Scientist: The target is ribosomal protein L13, from the 50S subunit of a Candidatus Woesearchaeota archaeon. Its sequence is: MIINGENLILGRLANYVAKAALLGEEIKIVNCEKVVVTGNKANIIGDYKHRIERGHNVAGPFYARQPDKLLRRAIRGMLPYKVARGRDAYSRIFCYNQIPDALKNADLETVDMLNINRNKAGKFVTLRTVCKEIGDYGR

The starting design is a 63-residue minibinder: DDEDESLFDIFYEYLENGGDPDDFLDYFYKNYPDLAKDFFLYFSDPDPISSLVDLYDEYKSLQ

The predicted pose of the binder on its target:
């Protein structure tokens, strides 16, 4: 299945995709830079920058600066990764920034229950904005 | 890196050892502070514990 990630809440999307992948579905997510995190922008970006600074040259491979890699890592966190079933599920998940040329004419699914627009009171920030702010910090 | 432990792996073991889901976030941040930085965006979800419990139940049903 091919999901349009635009305006979908990161944590809910990751959970939804992990469940589908465990059941054997192949999932492709496009527009990963348009996936959203709920909350105050300054707090979210400040917290992430602080954590990056603490992981300067230690074995911290967790320095995702690209929206697609950040989303895919979040999905991995929702899987039973210690066992083959979880690793096989992870191998069925593909994340893309924007829409790759090969998928431009594909039917994109929306999962309305994950959409931020259903929660009108919530503040949010896109993964594009998060990764832009932490990417300029790039130490 | 077949041996890497995920958030779900930690949560699964926590529940199997009799842990209370309502106490998990405090347990997680206390015992896994470095891994917690990778998942802080997830916890901006209004109900991340309910989501983890749901995934735990789904996984148990597949066993």
């Amino acid at each position: 299945m091919i999901i349009n990630g635009e305006n979908l809440i990161l944590g809910r999307l990751a959970n939804y995709v992990a469940k589908a992948a465990l059941l054997g579905e192949e999932i492709k997510i496009v527009n990963c830079e348009k996936v959203v995190v709920t909350g105050n922008k300054a707090n979210i970006i400040g917290d992430y920058k602080h954590r990056i600074e603490r992981g300067h040259n230690v074995a911290g491979p967790f320095y995702a600066r690209q929206p697609d890699k950040l989303l895919r890592r979040a999905i991995r966190g929702m899987l039973p990764y210690k066992v083959a079933r979880g690793r096989d599920a992870y191998s069925r998940i593909f994340c893309y920034n924007q829409i790759p040329d090969a998928l431009k004419n594909a039917d994109l699914e929306t999962v309305d229950m994950l959409n931020i627009n259903r929660n009108k009171a919530g503040k949010f920030v896109t993964l594009r904005t998060v990764c832009k702010e932490i990417g300029d910090y790039g130490r | 890196d077949d041996e890497d432990e995920s958030l779900f792996d930690i949560f699964y073991e926590y529940l199997e050892n009799g842990g209370d889901p309502d106490d998990f976030l405090d347990y997680f941040y206390k015992n896994y502070p470095d891994l917690a930085k990778d998942f802080f965006l997830y916890f901006s979800d209004p109900d991340p514990i309910s989501s983890l419990v749901d995934l735990y139940d789904e996984y148990k049903s597949l066993q």

Where does it sit?

Colleague: Against target helices bearing Lys19, Arg51 and Met78, a strand containing Thr38, and the loop from Leu79 to Lys82. All structures and binding changes here come from computed models of the interface, rather than from measurements.

Scientist: That design is our current lead. Its Leu41 rests against target Leu10, Val37 and Leu70, and its Glu58 against target Lys19. Tell me if Leu41His with Glu58Lys compromises binding.

Colleague: Yes, predicted binding is compromised, so neither is kept. His41 trades target Leu70 for a hydrogen bond to Tyr48, and Lys58 only grazes target Lys19. A polar ring probably suits that greasy patch poorly, and the lysines may repel.

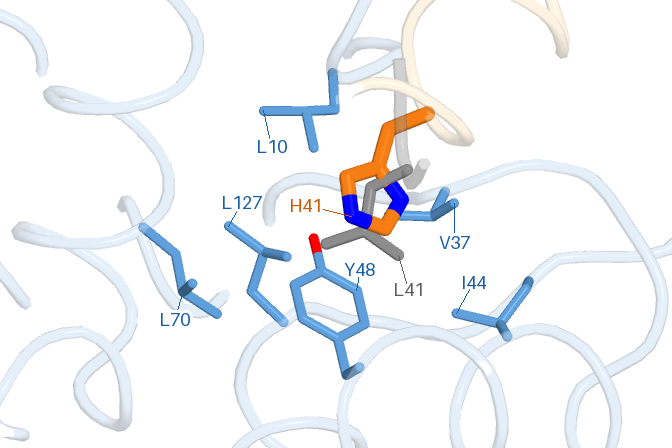
Leu41His near target Leu10, Val37, Tyr48 and Leu70, with the old side chain gray, the new one orange and target residues blue. The close-ups each come from a single predicted structure, whose polar contacts are dashed; the text counts only contacts that most of the models share.

Scientist: Binder Phe8, in helix 1, lies along target Met78, Leu79 and Pro80, and binder Leu52 also meets Met78. Will the target be bound less tightly after Phe8Tyr and Leu52Phe?

Colleague: Yes, far less tightly, the prediction says. No reliable placement emerges, so contacts cannot explain it, though enlarging both residues might crowd target Met78.

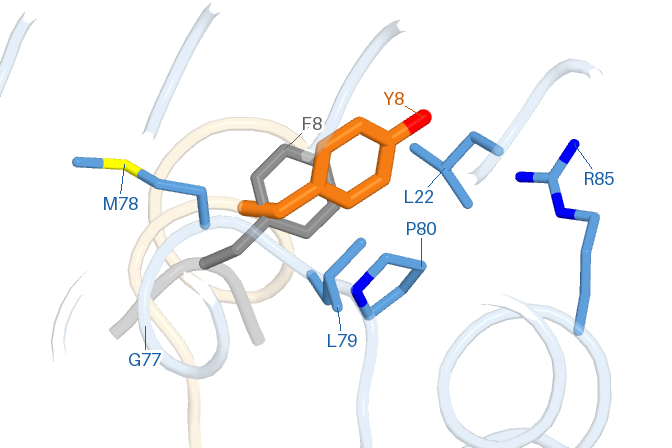
Phe8Tyr beside target Gly77, Met78, Leu79 and Pro80.

Scientist: Binder Ile10 has no lasting partner, Phe40 covers target Ile44, Asp47, Tyr48 and Arg51, and binder Tyr42 meets target Gly11 and Met78. Would a candidate with Ile10Lys, Phe40Ser and Tyr42Phe be preferred over the current lead?

Colleague: No, neither is predicted to bind better, so the lead stays. Lys10 remains unengaged, Ser40 hardly reaches the target, and Phe42 contacts target Ala74 and Met78. Either the ring at 40 is dispensable or another mutation offsets its loss.

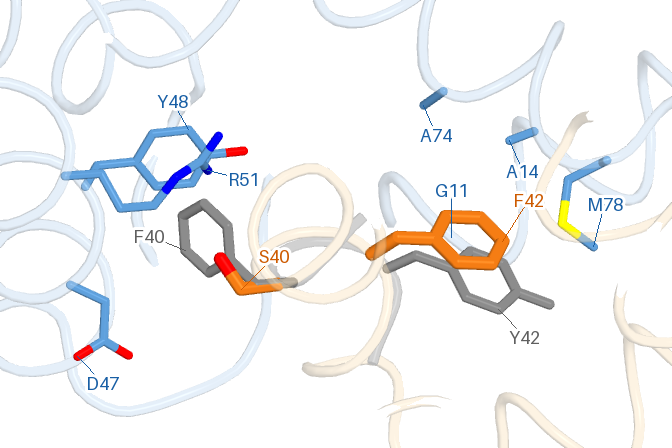
Tyr42Phe and Phe40Ser with target Tyr48, Arg51, Ala74 and Met78.

Scientist: Binder Asp2 grazes target Lys82, Lys37 leans on target Arg51, and Glu58 on target Lys19. Does combining Asp2Glu, Lys37Ala and Glu58Phe favour binding or disfavour it?

Colleague: It favours it in the model, and all three enter the current lead. Glu2 has no steady partner and Ala37 makes little contact, but Phe58 spreads across target Lys19, Leu22 and Leu23. Covering those leucines may help, as may removing a positive charge beside target Arg51.

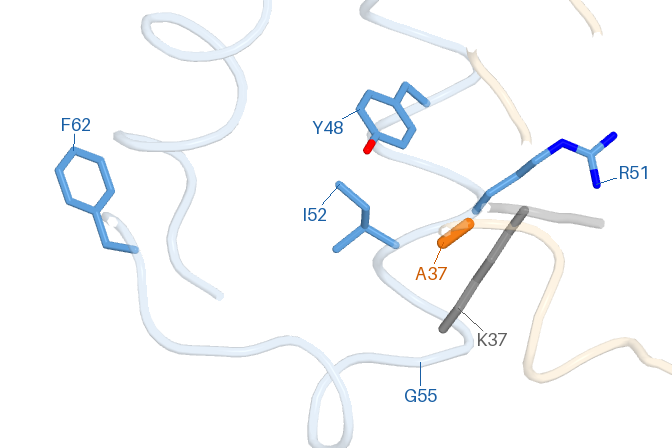
Lys37Ala near target Tyr48, Arg51 and Gly55.

Scientist: Binder Ser6 touches target Gly77 and hydrogen-bonds to the Leu79 backbone. Binder Tyr42 meets target Gly11, Met78 and now Asn15. Tell me whether Ser6Thr with Tyr42Leu leaves binding better or worse.

Colleague: Better, by prediction, and both carry forward. Thr6 keeps the hydrogen bond and adds target Arg76 and Tyr81, while Leu42 settles against target Ala74 and Met78. Threonine's extra methyl plausibly improves packing, and leucine may fit this nonpolar spot better than a ring.

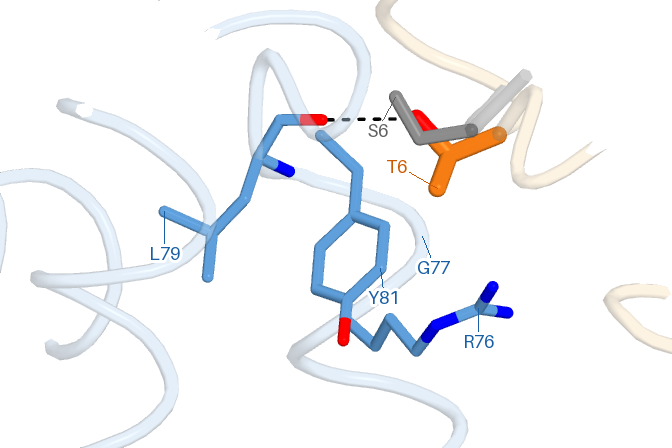
Ser6Thr with target Arg76, Gly77, Leu79 and Tyr81.

Scientist: In binder helix 4, Ser51 skims target Asn15 and Met78, and Leu55 rests on that methionine. Which better describes the Ser51Thr, Leu55Trp candidate: a stronger binder than the current lead, or a weaker one?

Colleague: A much weaker one, as computed. Thr51 meets target Asn15, and Trp55 reaches widely, including target Ala18, Leu22 and Pro80. However, binder Asp9 loses its hydrogen bonds to the backbone of target Tyr81 and Lys82. The bulky indole may disturb the grip on that loop despite its added contacts.

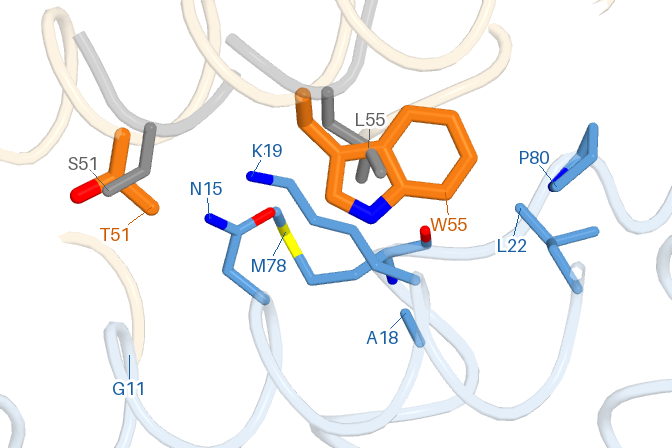
Leu55Trp and Ser51Thr among target Asn15, Ala18, Leu22, Met78 and Pro80.

Scientist: Near the lightly engaged Ser51, binder Asp54 hydrogen-bonds to target Asn15 and forms a salt bridge with Lys19. Tell me if Ser51Leu with Asp54Ala compromises binding.

Colleague: Yes, severely, according to the prediction. There is no trustworthy pose to inspect, but two nonpolar replacements might leave those polar target residues without partners.

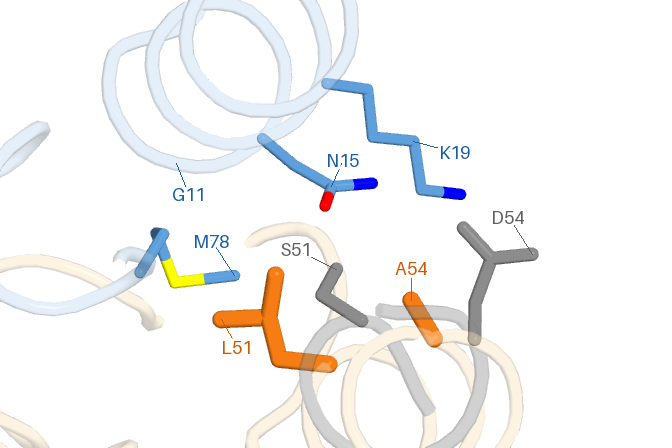
Asp54Ala and Ser51Leu near target Asn15, Lys19 and Met78.

Scientist: Binder Glu5 pairs with target Lys82, and Phe8 lies along target Met78 to Pro80. Will the target be held less tightly after Glu5Ala and Phe8Tyr?

Colleague: Yes, less tightly in the model. Tyr8 keeps phenylalanine's contacts, but Ala5 cannot form the salt bridge, and binder Asp4 loses its own with target Arg76. Reduced charge pairing is a plausible cause, though the added hydroxyl may also cost something.

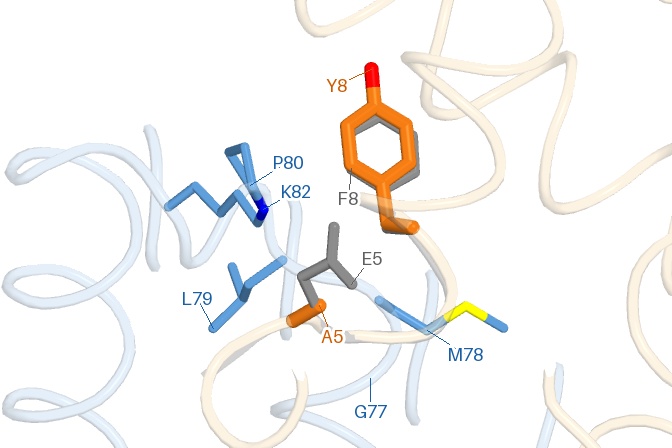
Phe8Tyr and Glu5Ala with target Met78, Pro80 and Lys82.

Scientist: Binder Asp4 pairs with target Arg76 and touches Tyr81, while binder Phe58 covers target Lys19, Leu22 and Leu23. Would Asp4Asn with Phe58Asp be preferred over the current lead?

Colleague: No, the lead is expected to bind better. Asn4 makes only glancing contact, and Asp58 forms a salt bridge with target Lys19 but leaves the leucines. That new bridge apparently cannot repay the lost one and the lost nonpolar cover.

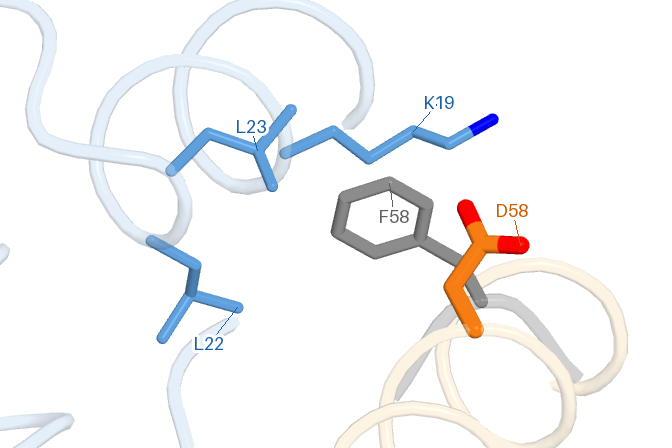
Phe58Asp facing target Lys19, Leu22 and Leu23.

Scientist: Take that same Asp4, along with binder Phe40, which lies on target Asp47, Tyr48 and Arg51. Does Asp4Ala with Phe40Arg favour binding or disfavour it?

Colleague: It strongly disfavours predicted binding, and the placement becomes uncertain. Since serine at 40 is tolerated in an earlier candidate, losing the ring seems a less likely cause than removing an acid and adding a positive charge near target arginines.

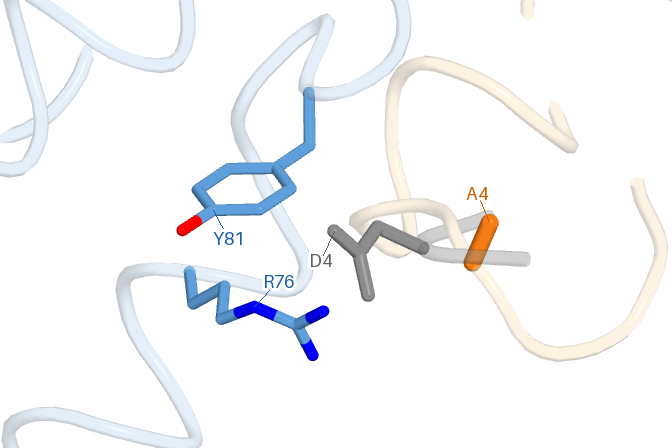
Asp4Ala near target Arg76 and Tyr81, with the variant laid onto the earlier design's pose.

Scientist: Binder Phe8 and Leu55 both touch target Met78. Tell me whether Phe8Tyr with Leu55Gln binds better or worse than the current lead.

Colleague: Worse, as modelled. Tyr8 retains the old contacts, and Gln55 even adds a hydrogen bond to the target Met78 backbone, so the contacts do not explain it. Burying polar groups there may be costly.

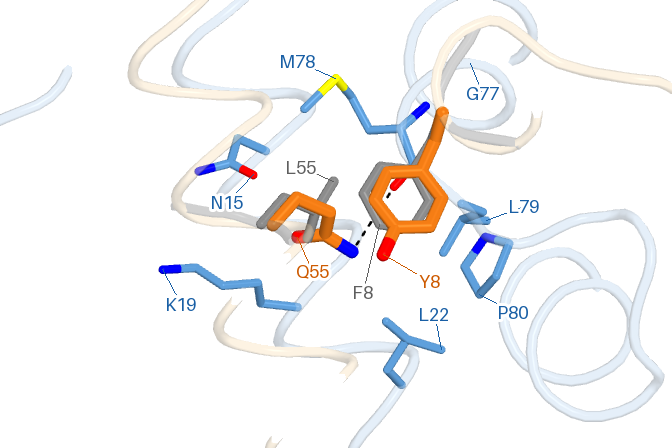
Phe8Tyr and Leu55Gln around target Asn15, Met78 and Pro80.

Scientist: Binder Leu42 sits on target Ala74 and Met78, and Leu62 touches target Arg85, with a backbone hydrogen bond too. Is the Leu42Tyr, Leu62Glu candidate a stronger binder or a weaker one?

Colleague: A weaker one, by prediction. Tyr42 exchanges target Ala74 for Gly11, and Glu62 pairs with target Arg85, while binder Asp4 loses its salt bridge. This fits a preference for leucine at 42, although that position never changes alone.

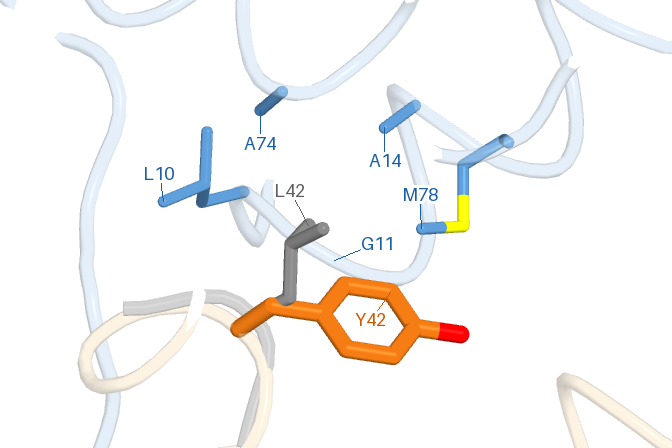
Leu42Tyr with target Gly11, Ala74 and Met78.

Scientist: Binder Glu2 has no steady contact, and Ser44, in a loop, hydrogen-bonds through its backbone to target Thr38. Tell me if Glu2Asp with Ser44Tyr compromises binding.

Colleague: It doesn't; it strengthens predicted binding, and this becomes the current lead. Tyr44 lies against target Val37 and Ile44, hydrogen-bonds to target Asp47, and pairs backbones with Thr38. Binder Asp45 and Pro46 also engage target Arg12. Since Asp2 stays unengaged, tyrosine is the likelier contributor, offering both a ring and a hydroxyl to a mixed surface.

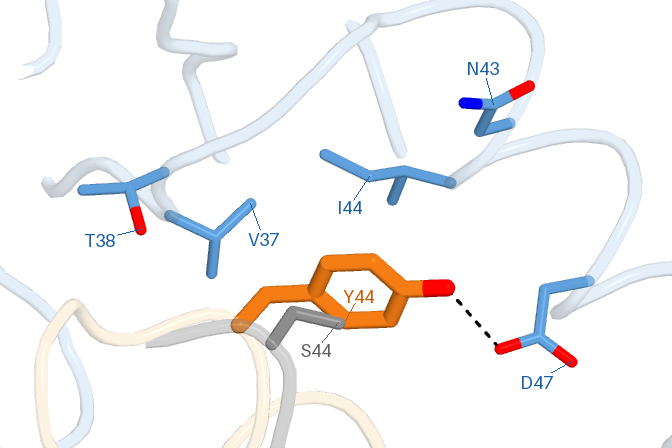
Ser44Tyr beside target Val37, Thr38, Ile44 and Asp47.

Scientist: Binder Ala37 skims target Arg51 and Gly55, Phe39 rests on target Arg73 and Gly77, and Ser51 on target Asn15. Would Ala37Arg, Phe39Tyr and Ser51Asp together be preferred over the current lead?

Colleague: No, computed binding is about equal, so the lead stands. Arg37 contacts target Arg51, and Tyr39 keeps the same partners. Asp51 gains a salt bridge with target Arg12 as binder Asp45 loses one, perhaps an even exchange.

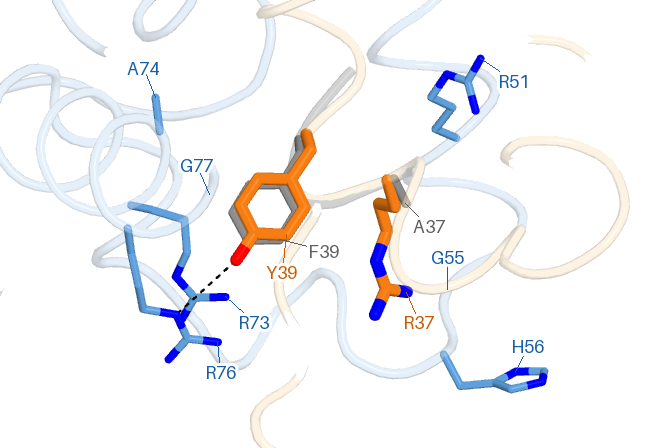
Ala37Arg and Phe39Tyr near target Arg51, Gly55, Arg73 and Gly77.

Scientist: Binder Tyr29 leans on target Arg51, which Ala37 scarcely reaches. Does Tyr29Phe with Ala37Arg favour binding or disfavour it?

Colleague: Neither, it seems from the prediction, and they are not kept. Both new side chains lie against target Arg51, suggesting that the hydroxyl at 29 matters little.

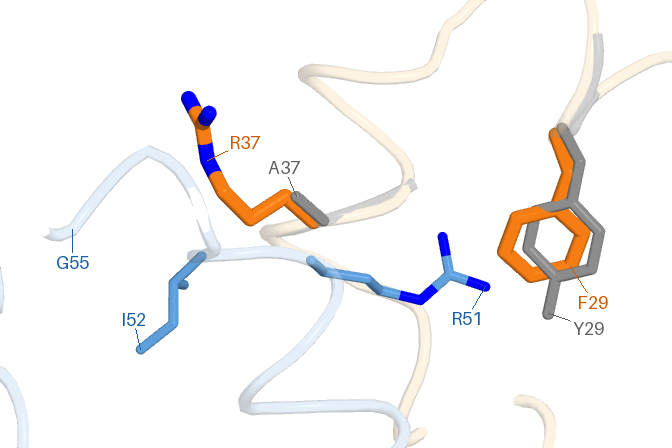
Ala37Arg and Tyr29Phe with target Arg51, Ile52 and Gly55.

Scientist: Binder Phe8 spans target Met78 to Pro80, Phe39 meets target Arg73 and Gly77, and Tyr44 holds target Val37, Thr38, Ile44 and Asp47. Tell me whether Phe8Ile, Phe39Leu and Tyr44Thr leave binding better or worse.

Colleague: Far worse in the model. Ile8 misses target Pro80, Leu39 makes only faint contact, and Thr44 gives up target Val37, Asp47 and the backbone pairing with Thr38. The smaller side chains probably cannot fill the space of the rings, though their individual costs are unclear.

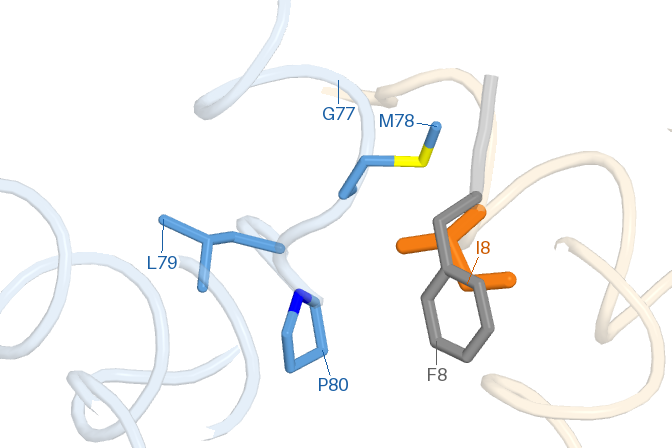
Phe8Ile against target Gly77, Met78, Leu79 and Pro80.

Scientist: Binder Asp9 hydrogen-bonds to the backbone of target Tyr81 and Lys82, and Phe58 covers target Lys19, Leu22 and Leu23. Do Asp9Arg and Phe58Tyr make a stronger binder or a weaker one?

Colleague: A far weaker one is predicted. The binder shifts, and neither new residue holds a steady contact. Arginine cannot replace aspartate as a hydrogen-bond acceptor and may repel target Lys82, but Tyr58 could share the blame.

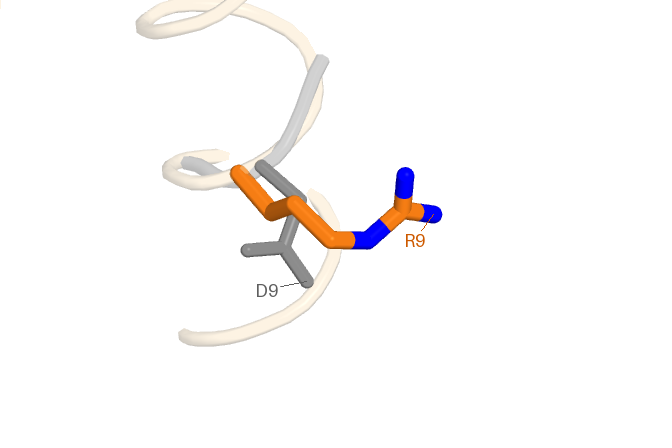
Asp9Arg with the old binder laid onto the new pose, where no target residue is close enough to be drawn.

Scientist: Return to binder Glu5, paired with target Lys82, and Phe8, on target Met78 to Pro80. Tell me if Glu5Arg with Phe8Tyr compromises binding.

Colleague: Yes, modelled binding suffers greatly. Tyr8 again keeps its contacts, while Arg5 touches target Lys82 without a salt bridge. The drop exceeds that for Glu5Ala with Phe8Tyr, which suggests charge repulsion, although the lead differs between those comparisons.

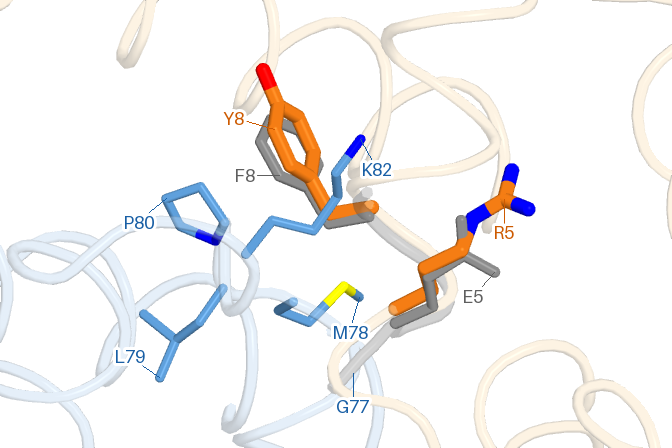
Phe8Tyr and Glu5Arg beside target Met78, Pro80 and Lys82.

Scientist: Binder Ala37 still skims target Arg51 and Gly55, and Phe39 rests on target Arg73 and Gly77. Would just Ala37Arg and Phe39Tyr be preferred over the current lead?

Colleague: No, neither design is expected to bind better. Arg37 reaches target Arg51, and Tyr39 preserves the ring's contacts. The similar result with Ser51Asp included suggests that mutation makes little difference too.

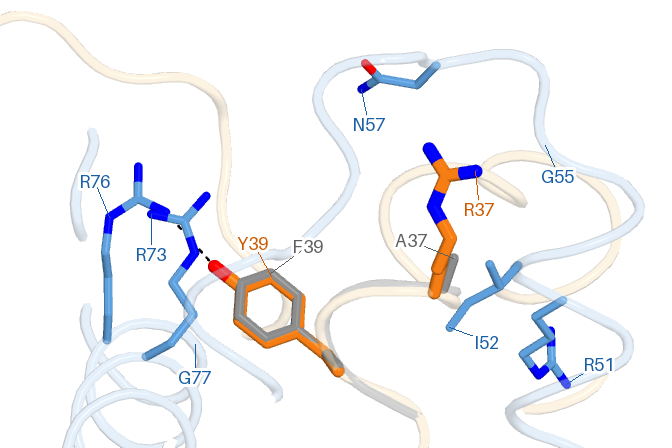
Ala37Arg and Phe39Tyr among target Arg51, Arg73, Arg76 and Gly77.

Scientist: Which design comes out best overall?

Colleague: The one carrying Ser6Thr, Lys37Ala, Tyr42Leu, Ser44Tyr and Glu58Phe, with position 2 back to aspartate. It is predicted to bind far better than the start, with a confidently modelled interface. Its sequence is: DDEDETLFDIFYEYLENGGDPDDFLDYFYKNYPDLAADFFLLFYDPDPISSLVDLYDFYKSLQ

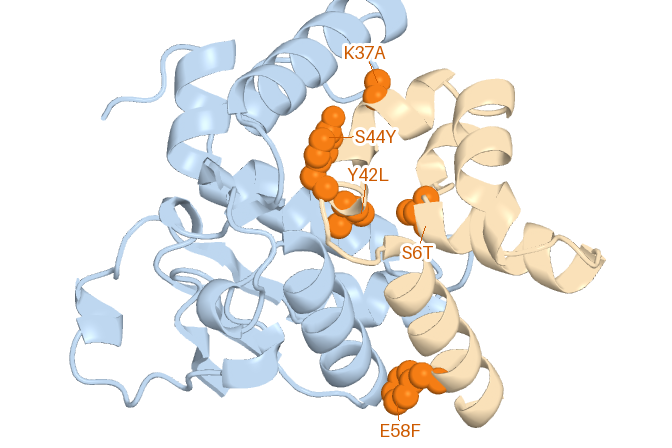
The final complex, with the target pale blue, the binder pale orange and side chains that differ from the start as orange spheres.

Scientist: So what does this target want from a binder?

Colleague: The mutations come in groups, so individual preferences are inferences. The predictions favour nonpolar cover around target Met78, supplied by binder Phe8, Leu42, Leu52 and Leu55, with Thr6 and Asp9 hydrogen-bonding to the backbone of the adjoining target loop. They also favour aromatic rings on two other patches: binder Tyr44 by target Val37 and Asp47, and binder Phe58 over target Leu22 and Leu23. Acids at binder positions 5, 45 and 54, and possibly 4, complement the target's lysines and arginines. Binder positions 29, 37 and 39 tolerate some variation.

The predictions argue against arginine at binder positions 5, 9 or 40, polar replacements at 41 or 55, extra bulk at 52 or 55, and shrinking several interface rings at once. Every candidate that replaces Phe8 fares worse, so phenylalanine is the favoured choice there.